# Reading a nanobody interface on a Leptomonas DUF306 protein

The target is a DUF306 domain-containing protein from Leptomonas, possibly just one domain of it. The binder is a nanobody, numbered sequentially along its chain.

Target sequence: MKMSILFDKYNVEEFDSAPFTEHATVVFTKGEIGMMGLHAKVANVMSGDLHDQNHVLKGLVISTMMYGTETQMELERALSHGCDSGMAYKLRGGKVTLTTDSHTIVLTPQ

Starting nanobody: QVQLVESGGGLVQPGRSLRLSCAASGYSFSSLFMAWYRQAPGKQRELVASILDPSFITYADSVKGRFTISRDNGKNTVYLQMNSLKPEDTAVYYCNVFGRDYWGQGTQVTVSS

Predicted complex (target, then binder):
């Protein structure tokens, strides 16, 4: 599975196996060779460049500094830490599941 | 590297409008996550609006409903339409790629009676 299959716009459907009730968007864009852009809108706008190593996405994410709901802030921390430490991805039925060392995030195409 | 030049600032009365432009040069403009920032005297630079494409746009709460960010990829240009201007909008406005730490001269907006 190549990372280019991820290039699309997604809503966050689930966080840690529970429905995610806030509106949150994740977008993967084409970047330089071997790289992709991640852009997210939760409470904050988040953006970073990720590389793919053996179906694990890794890279630094930059964010604005706004306070959101506790649920929003948990998702933002999971995305930021997951990008820093590595997020495994799996595409199944058009949905993308991101798995970090402590969280799962399910994305559905918009 | 993309080069960015801001224009369209000026002195206006409260309640009036201005349209800022950001001309970009270089390739791959349409894939860039573009943003407008502003910095008032003695304050930190803050994000005003950002645009990846028409379905991925954000605004600071202080400008929501008054400002509109847009882009014309054919002209390599980002715009900021600023309506119902307030004295609190007075600042130097900068455009940039979101997250980059290199800044141009910006364009001054002054809202004063």
């Amino acid at each position: 599975m190549k990372m280019s299959i991820l290039f699309d716009k997604y809503n966050v459907e689930e966080f840690d196996s529970a429905p995610f009730t806030e509106h949150a968007t994740v977008v993967f864009t084409k970047g330089e060779i071997g790289m992709m852009g991640l852009h997210a809108k939760v409470a904050n706008v988040m953006s970073g460049d990720l590389h793919d190593q053996n179906h694990v996405l890794k890279g630094l994410v930059i964010s604005t500094m706004m306070y959101g709901t506790e649920t929003q802030m948990e998702l933002e921390r999971a995305l930021s830490h997951g990008c820093d430490s590595g997020m495994a991805y799996k595409l199944r039925g058009g949905k993308v599941t991101l798995t970090t060392d402590s969280h799962t995030i399910v994305l559905t195409p918009q | 590297q993309v080069q960015l030049v801001e224009s369209g600032g000026g002195l206006v009365q409260p309640g009036r409008s201005l349209r800022l432009s950001c001309a970009a040069s270089g390739y791959s403009f349409s894939s860039l996550f573009m943003a407008w920032y502003r910095q008032a005297p003695g304050k930190q630079r803050e994000l005003v609006a950002s645009i990846l494409d028409p379905s991925f746009i954000t605004y600071a709460d202080s400008v929501k409903g008054r400002f509109t960010i847009s882009r014309d990829n054919g002209k390599n240009t980002v715009y900021l339409q600023m309506n119902s201007l307030k004295p609190e909008d007075t600042a130097v406005y900068y455009c940039n790629v979101f997250g980059r730490d290199y800044w141009g001269q910006g364009t001054q907006v002054t809202v004063s009676s």

The site lies mostly on the target's strands, including K9, T25, V27, T29, H39, A40, K41, V45 and S47, and extends to the loop residues I62, S63 and T64. All structures and binding effects here are computed, not measured. Each variant adds mutations to the baseline, the best nanobody so far, and is compared with it.

## Variant 1

Problem: Does L52F/S55H in CDR2 increase binding, decrease it or leave it unchanged?

Solution: Predicted binding decreases sharply. In the baseline, L52 rests against the target's V27, T29 and H39, while S55 hydrogen-bonds to its K9. Both replacements add rings that may crowd the site, but the variant has no reliable pose to inspect.

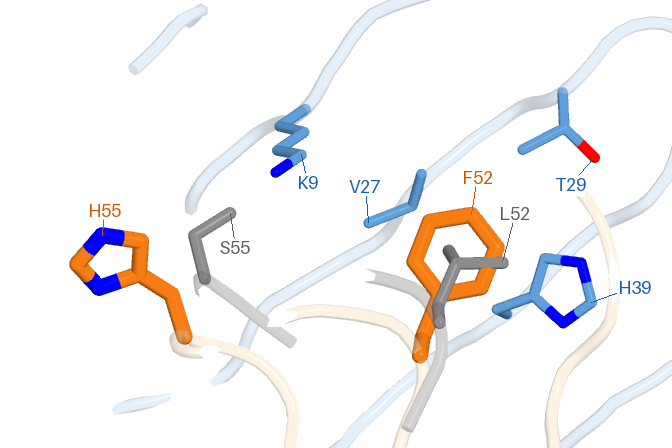
L52F/S55H near target K9, V27, T29 and H39, with old side chains gray, new ones orange and target residues blue. These views use one predicted model apiece and draw its polar contacts as dashes; the text goes by what most predictions agree on, which may be fewer bonds.

## Variant 2

Problem: What happens to affinity when S55G/F56W is introduced into CDR2?

Solution: Predicted affinity falls steeply. F56 lies across the target's T25, V27, H39, A40 and K41. Tryptophan may be too large there, and glycine removes the hydroxyl available to target K9. The placement becomes uncertain, and either mutation could be responsible.

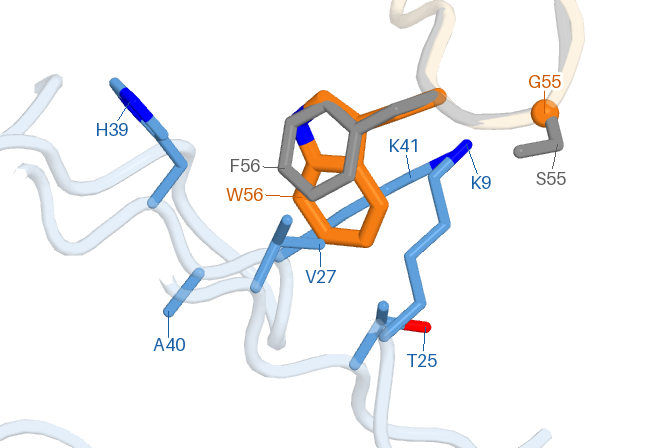
S55G/F56W laid onto the earlier pose, near target K9, V27, H39 and K41.

## Variant 3

Problem: If S31T is made in CDR1, does binding suffer?

Solution: No, binding is predicted to improve. S31 has no lasting contact, whereas threonine brushes the target's T29, K30 and H39. Its extra methyl group may fill a little space or steady the loop. S31T joins the baseline.

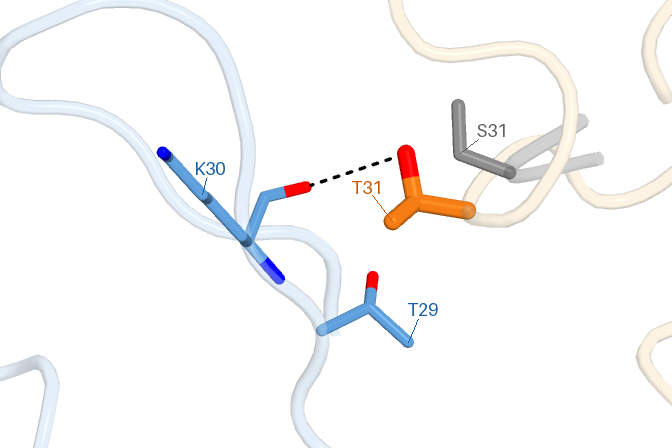
S31T beside target T29 and K30.

## Variant 4

Problem: How would you classify the effect of S55D/F98P, in CDR2 and CDR3, on binding?

Solution: It is a large predicted decrease, with no dependable pose. Aspartate could in principle pair with target K9, which S55 hydrogen-bonds. Proline, however, constrains the backbone and removes the F98 ring that covers the target's V45, S47 and T64. Their effects cannot be separated.

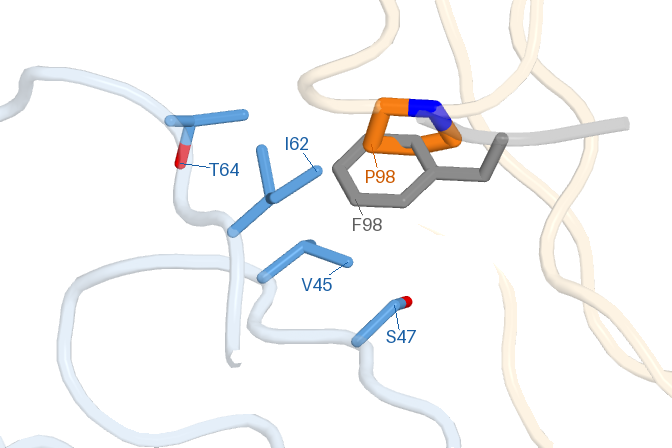
F98P near target V45, S47, I62 and T64.

## Variant 5

Problem: Which way does affinity move with T31S/F56D?

Solution: Computed affinity drops greatly, and the binder's position is unresolved. Serine undoes the earlier CDR1 change beside target T29. Aspartate puts a charge where the phenyl ring covers target V27 and A40, which is probably costly if it is shielded from water.

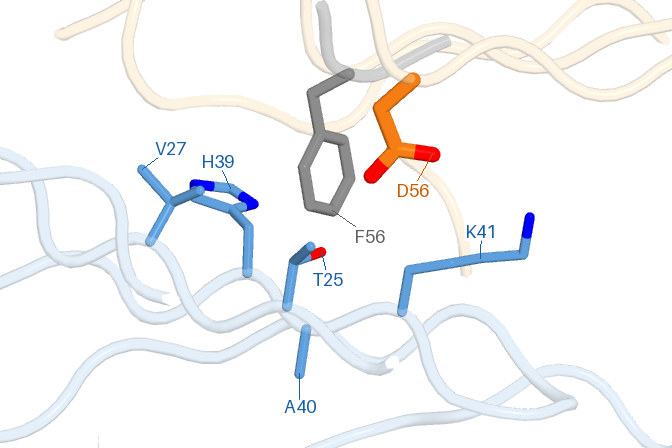
F56D near target T25, V27, H39, A40 and K41.

## Variant 6

Problem: Does binding suffer under T58S/F98N?

Solution: Yes, predicted binding suffers badly. T58 in CDR2 leans on the target's K41 and V45, and F98 also meets that valine. Both replacements are smaller and more polar, so they may strip nonpolar cover from it. No trustworthy pose emerges to confirm this.

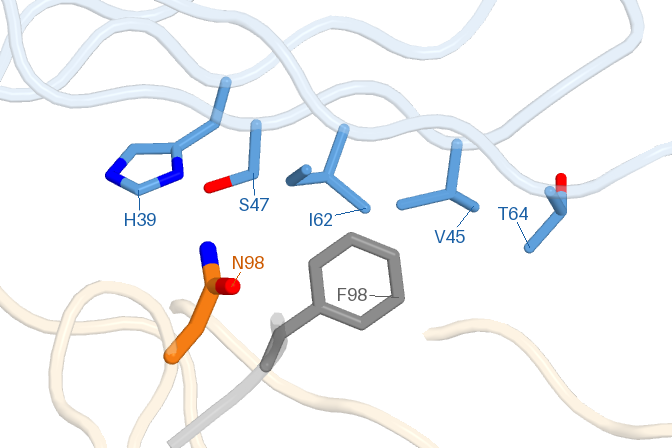
F98N laid onto the earlier pose, near target V45, S47 and T64.

## Variant 7

Problem: Is binding increased, decreased or unchanged by L52I/F56N?

Solution: It is predicted to be much decreased, and the docking is unsettled. L52 and F56 both touch the target's V27 and H39. Isoleucine moves the branch closer to the backbone and asparagine replaces a ring with a small amide, so their shared surface may no longer fit.

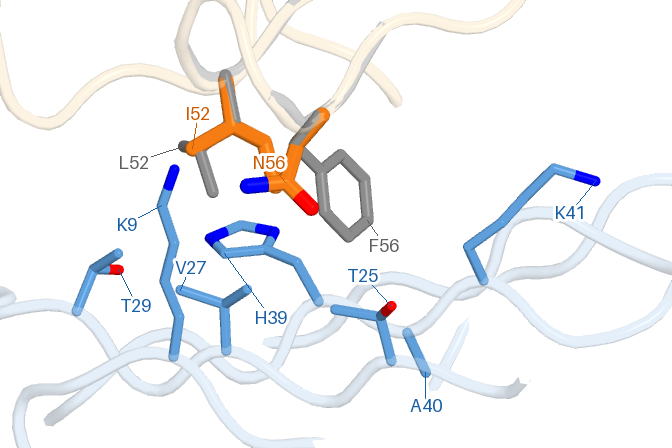
L52I/F56N laid onto the earlier pose, near target V27, T29, H39 and K41.

## Variant 8

Problem: What does F56V/R100N do to affinity?

Solution: Modelled affinity falls a long way, leaving no convincing pose. Valine is hydrophobic but probably too short to span target T25 to K41 as F56 does. R100 in CDR3 has no consistent target contact, though an indirect effect of replacing it remains possible.

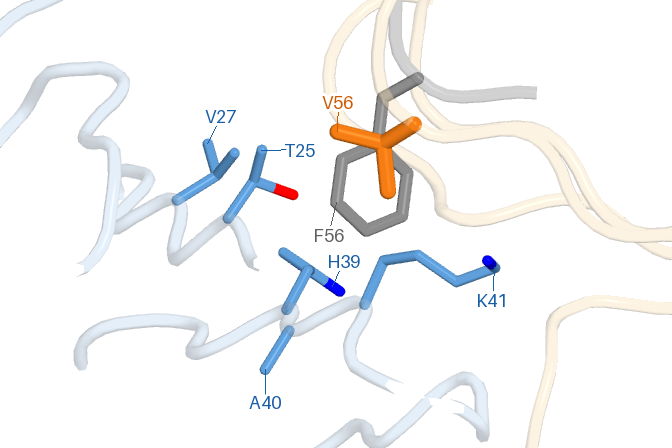
F56V near target T25, V27, H39, A40 and K41.

## Variant 9

Problem: Would T31G harm binding?

Solution: Yes, the predicted harm is severe, and the pose becomes unreliable. T31 only grazes the target's T29, K30 and H39, and the starting serine holds a pose without steady contact. Lost contacts therefore explain little; glycine may instead make CDR1 too flexible.

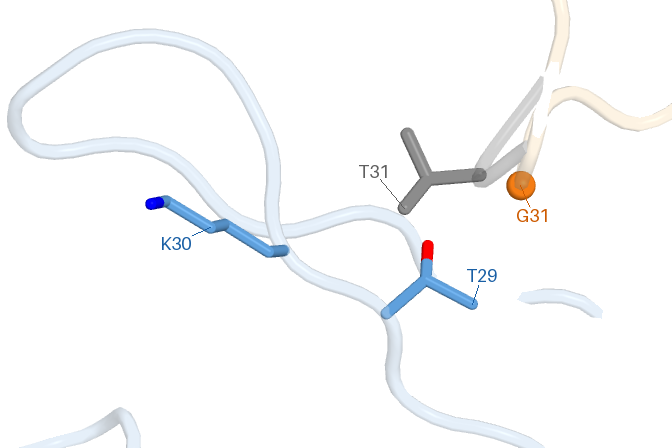
T31G beside target T29 and K30.

## Variant 10

Problem: Where does F33L/I57T leave binding: increased, decreased or unchanged?

Solution: Predicted binding is greatly increased. In CDR1, F33 presses against the target's H39, V45 and S47, which leucine touches only lightly. In CDR2, T57 makes a backbone hydrogen bond to target K41, a bond the starting design has but the current baseline lacks. Binder L52 loses contact with target T29.

A backbone bond needs no particular side chain, so the pair may help by letting the binder settle differently. Neither mutation can take sole credit, and both enter the baseline.

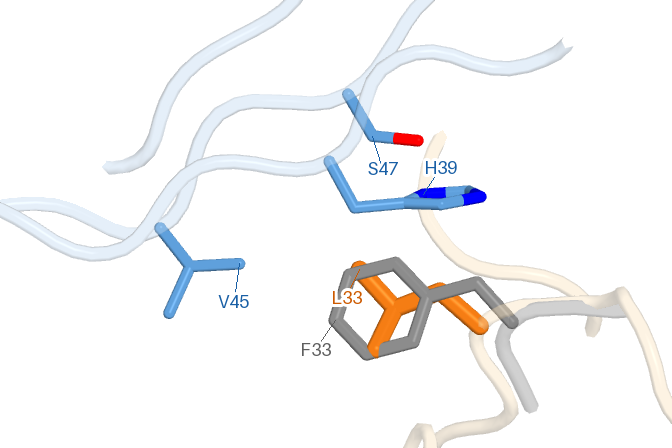
F33L near target H39, V45 and S47.

## Variant 11

Problem: How does affinity respond to Y27V/F56H?

Solution: Predicted affinity falls heavily, with no credible placement. Valine cannot make the hydrogen bond from Y27 in CDR1 to target E32. Histidine keeps a flat ring at 56, but a smaller, more polar one that may suit target V27 and A40 poorly.

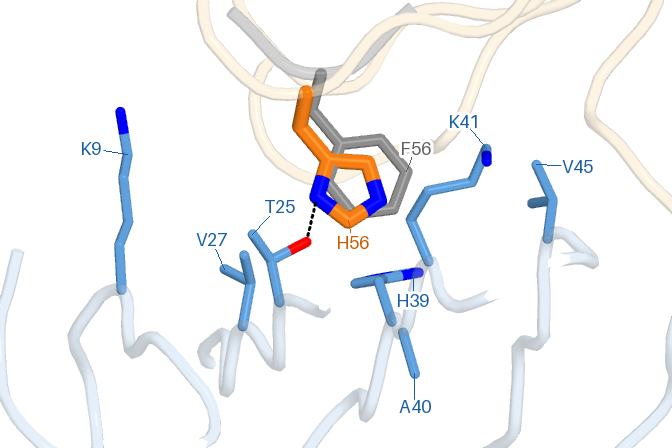
F56H near target T25, V27, H39, A40 and K41.

## Variant 12

Problem: If T31Q/F56Q is made, does binding suffer?

Solution: Yes, it is predicted to suffer greatly. T31 now sits against target T29, whereas Q31 only skims that area. Q56 leaves the target's H39, A40 and K41, keeping faint contact with its K9, T25, V27 and Q110. Binder T57 also loses its backbone bond, suggesting that CDR2 is less well seated.

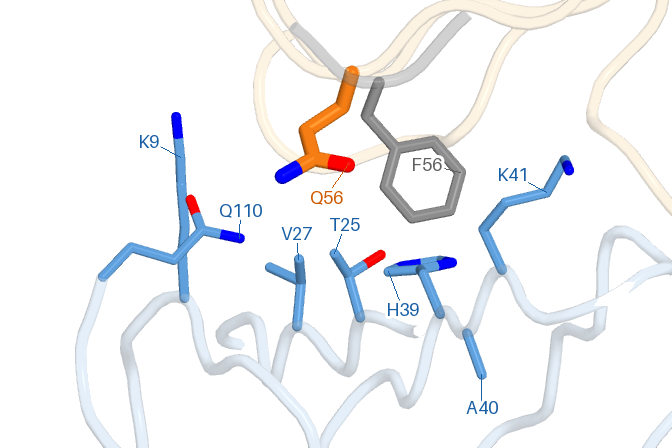
F56Q near target K9, T25, V27, K41 and Q110.

## Variant 13

Problem: How should the effect of F56D alone on binding be classified?

Solution: As a large predicted decrease. This single mutation is enough to leave the pose undetermined. The target's H39 and K41 might seem inviting to an acid, but the patch, which includes T25, V27 and A40, appears to need a broad nonpolar face.

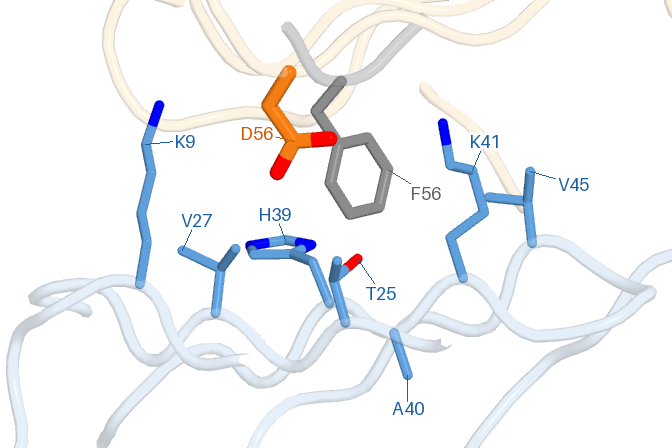
F56D near target V27, H39, A40, K41 and V45.

## Variant 14

Problem: What happens to affinity with S55T/F56M?

Solution: Expected affinity falls markedly. T55 preserves the hydrogen bond to target K9. M56 keeps the target's H39, A40 and K41 but gives up its T25 and V27, and binder T57 loses its backbone bond. A flexible chain seems a poor substitute for the ring, although S55T may contribute.

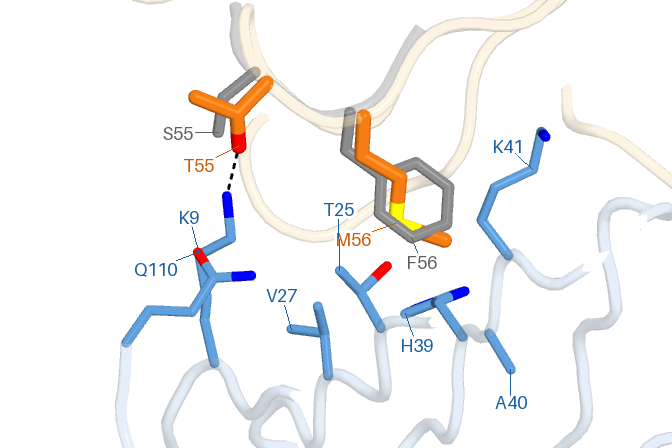
S55T/F56M near target K9, V27, H39, A40 and K41.

## Variant 15

Problem: Does S50I in CDR2 cost any binding?

Solution: No, predicted binding holds about steady. Isoleucine nestles against target V45, which serine hardly reaches, and binder F56 gains contact with the same valine. The chemistry matches, yet the added contact brings no clear benefit, and the baseline stays as it is.

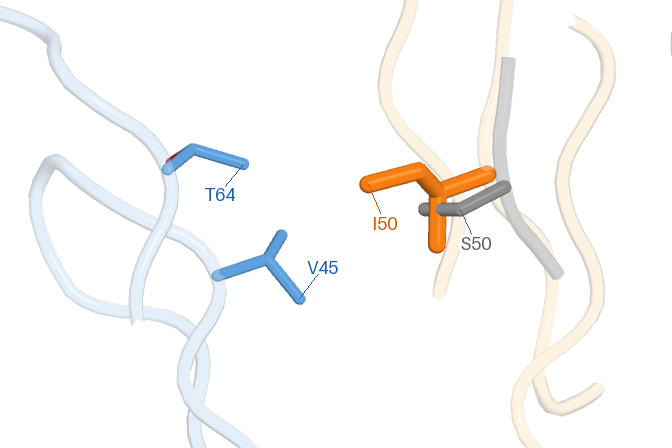
S50I near target V45 and T64.

## Variant 16

Problem: Does Y27R/S50I increase binding, decrease it or leave it unchanged?

Solution: Predicted binding increases. I50 and F56 again meet target V45, while binder F98 loses it. R27 gives up the tyrosine's hydrogen bond to target E32 and finds no stable partner.

Since S50I alone is about neutral, the gain seems to require Y27R, by itself or in combination, but the contacts do not explain it. Both mutations join the baseline.

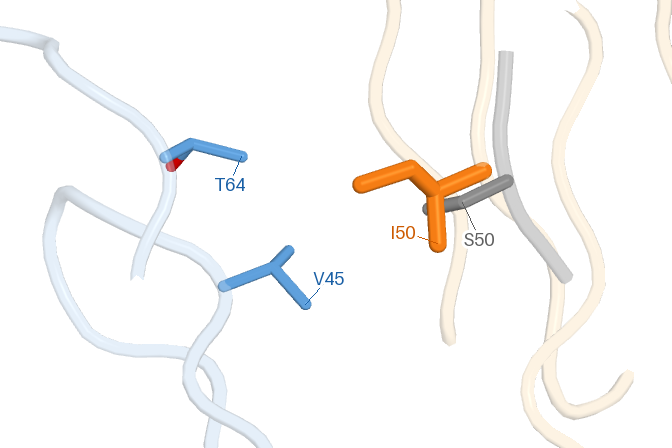
S50I, in the Y27R/S50I variant, near target V45 and T64.

## Variant 17

Problem: What becomes of affinity when F98Q is introduced?

Solution: Computed affinity falls sharply. F98 now covers the target's S47, I62, S63 and T64, while glutamine retains just a light touch on S47. Binder L33 gains contact with target V45, and binder R100 forms a salt bridge to target D49. Neither apparently makes up for the ring's cover of the loop.

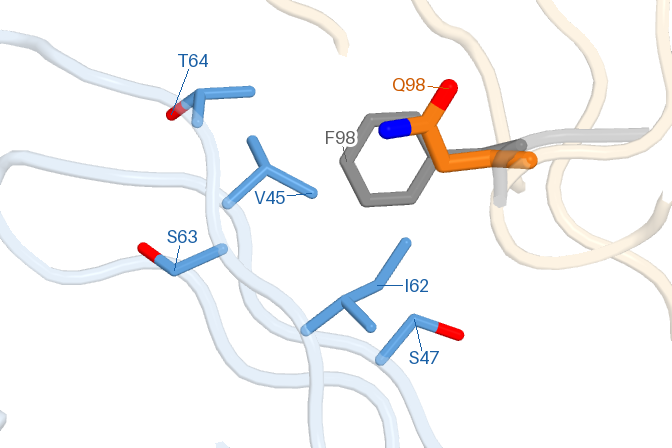
F98Q near target S47, I62, S63 and T64.

## Variant 18

Problem: Would binding suffer with I50F/G99Y?

Solution: Yes, substantially, according to the prediction. F50 reaches target T64 as well as V45. In CDR3, G99 only grazes target I62, whereas tyrosine lies against the target's S47, G48 and I62, and binder R100 pairs with target D49. The added contacts do not explain the loss; the rings may crowd the interface, or CDR3 may need glycine's backbone freedom.

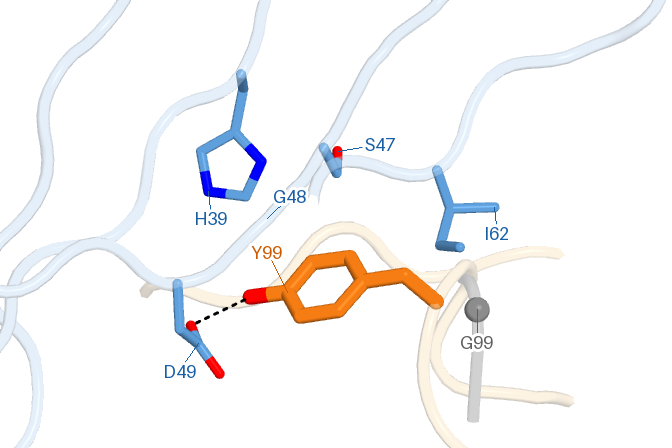
G99Y near target S47, G48, D49 and I62.

## The resulting design

The best design is variant 16, which carries Y27R/S31T/F33L/S50I/I57T. Its predicted binding is far better than that of the start, and its interface is modelled with confidence.

Final nanobody: QVQLVESGGGLVQPGRSLRLSCAASGRSFSTLLMAWYRQAPGKQRELVAIILDPSFTTYADSVKGRFTISRDNGKNTVYLQMNSLKPEDTAVYYCNVFGRDYWGQGTQVTVSS

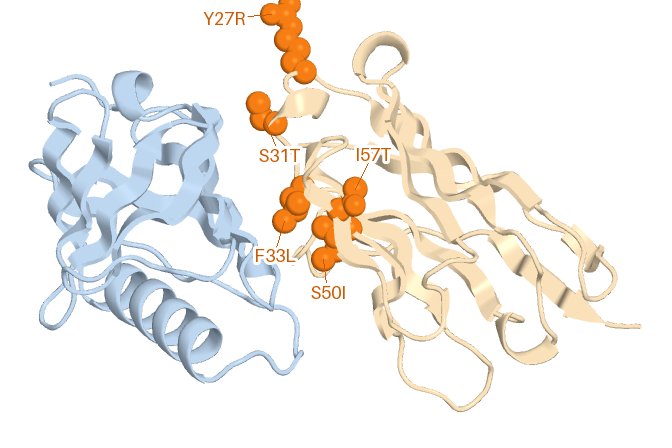
The whole final complex, with the target pale blue, the binder pale orange and side chains that differ from the start as orange spheres.

## What this target wants

The predictions favor a phenylalanine at each of two binder positions. F56 covers the strand surface around the target's V27, H39 and K41, and F98 covers its S47 and I62 to T64 loop. Every variant replacing either fares much worse, although only F56D and F98Q are tested alone.

Around these rings, the favored design keeps the binder's L52 against target V27 and H39, and its I50 and T58 against target V45. Binder D53 forms a salt bridge with target K9, S55 hydrogen-bonds to the same lysine, and the T57 backbone bonds to target K41. The predictions also prefer threonine at 31, beside target T29, along with L33 and T57 as a pair and R27 in the company of I50.

They argue against an acid at 56, glutamine at 98, glycine at 31, and rings at 50 and 99 together. More contacts, even a new salt bridge, need not mean better predicted binding.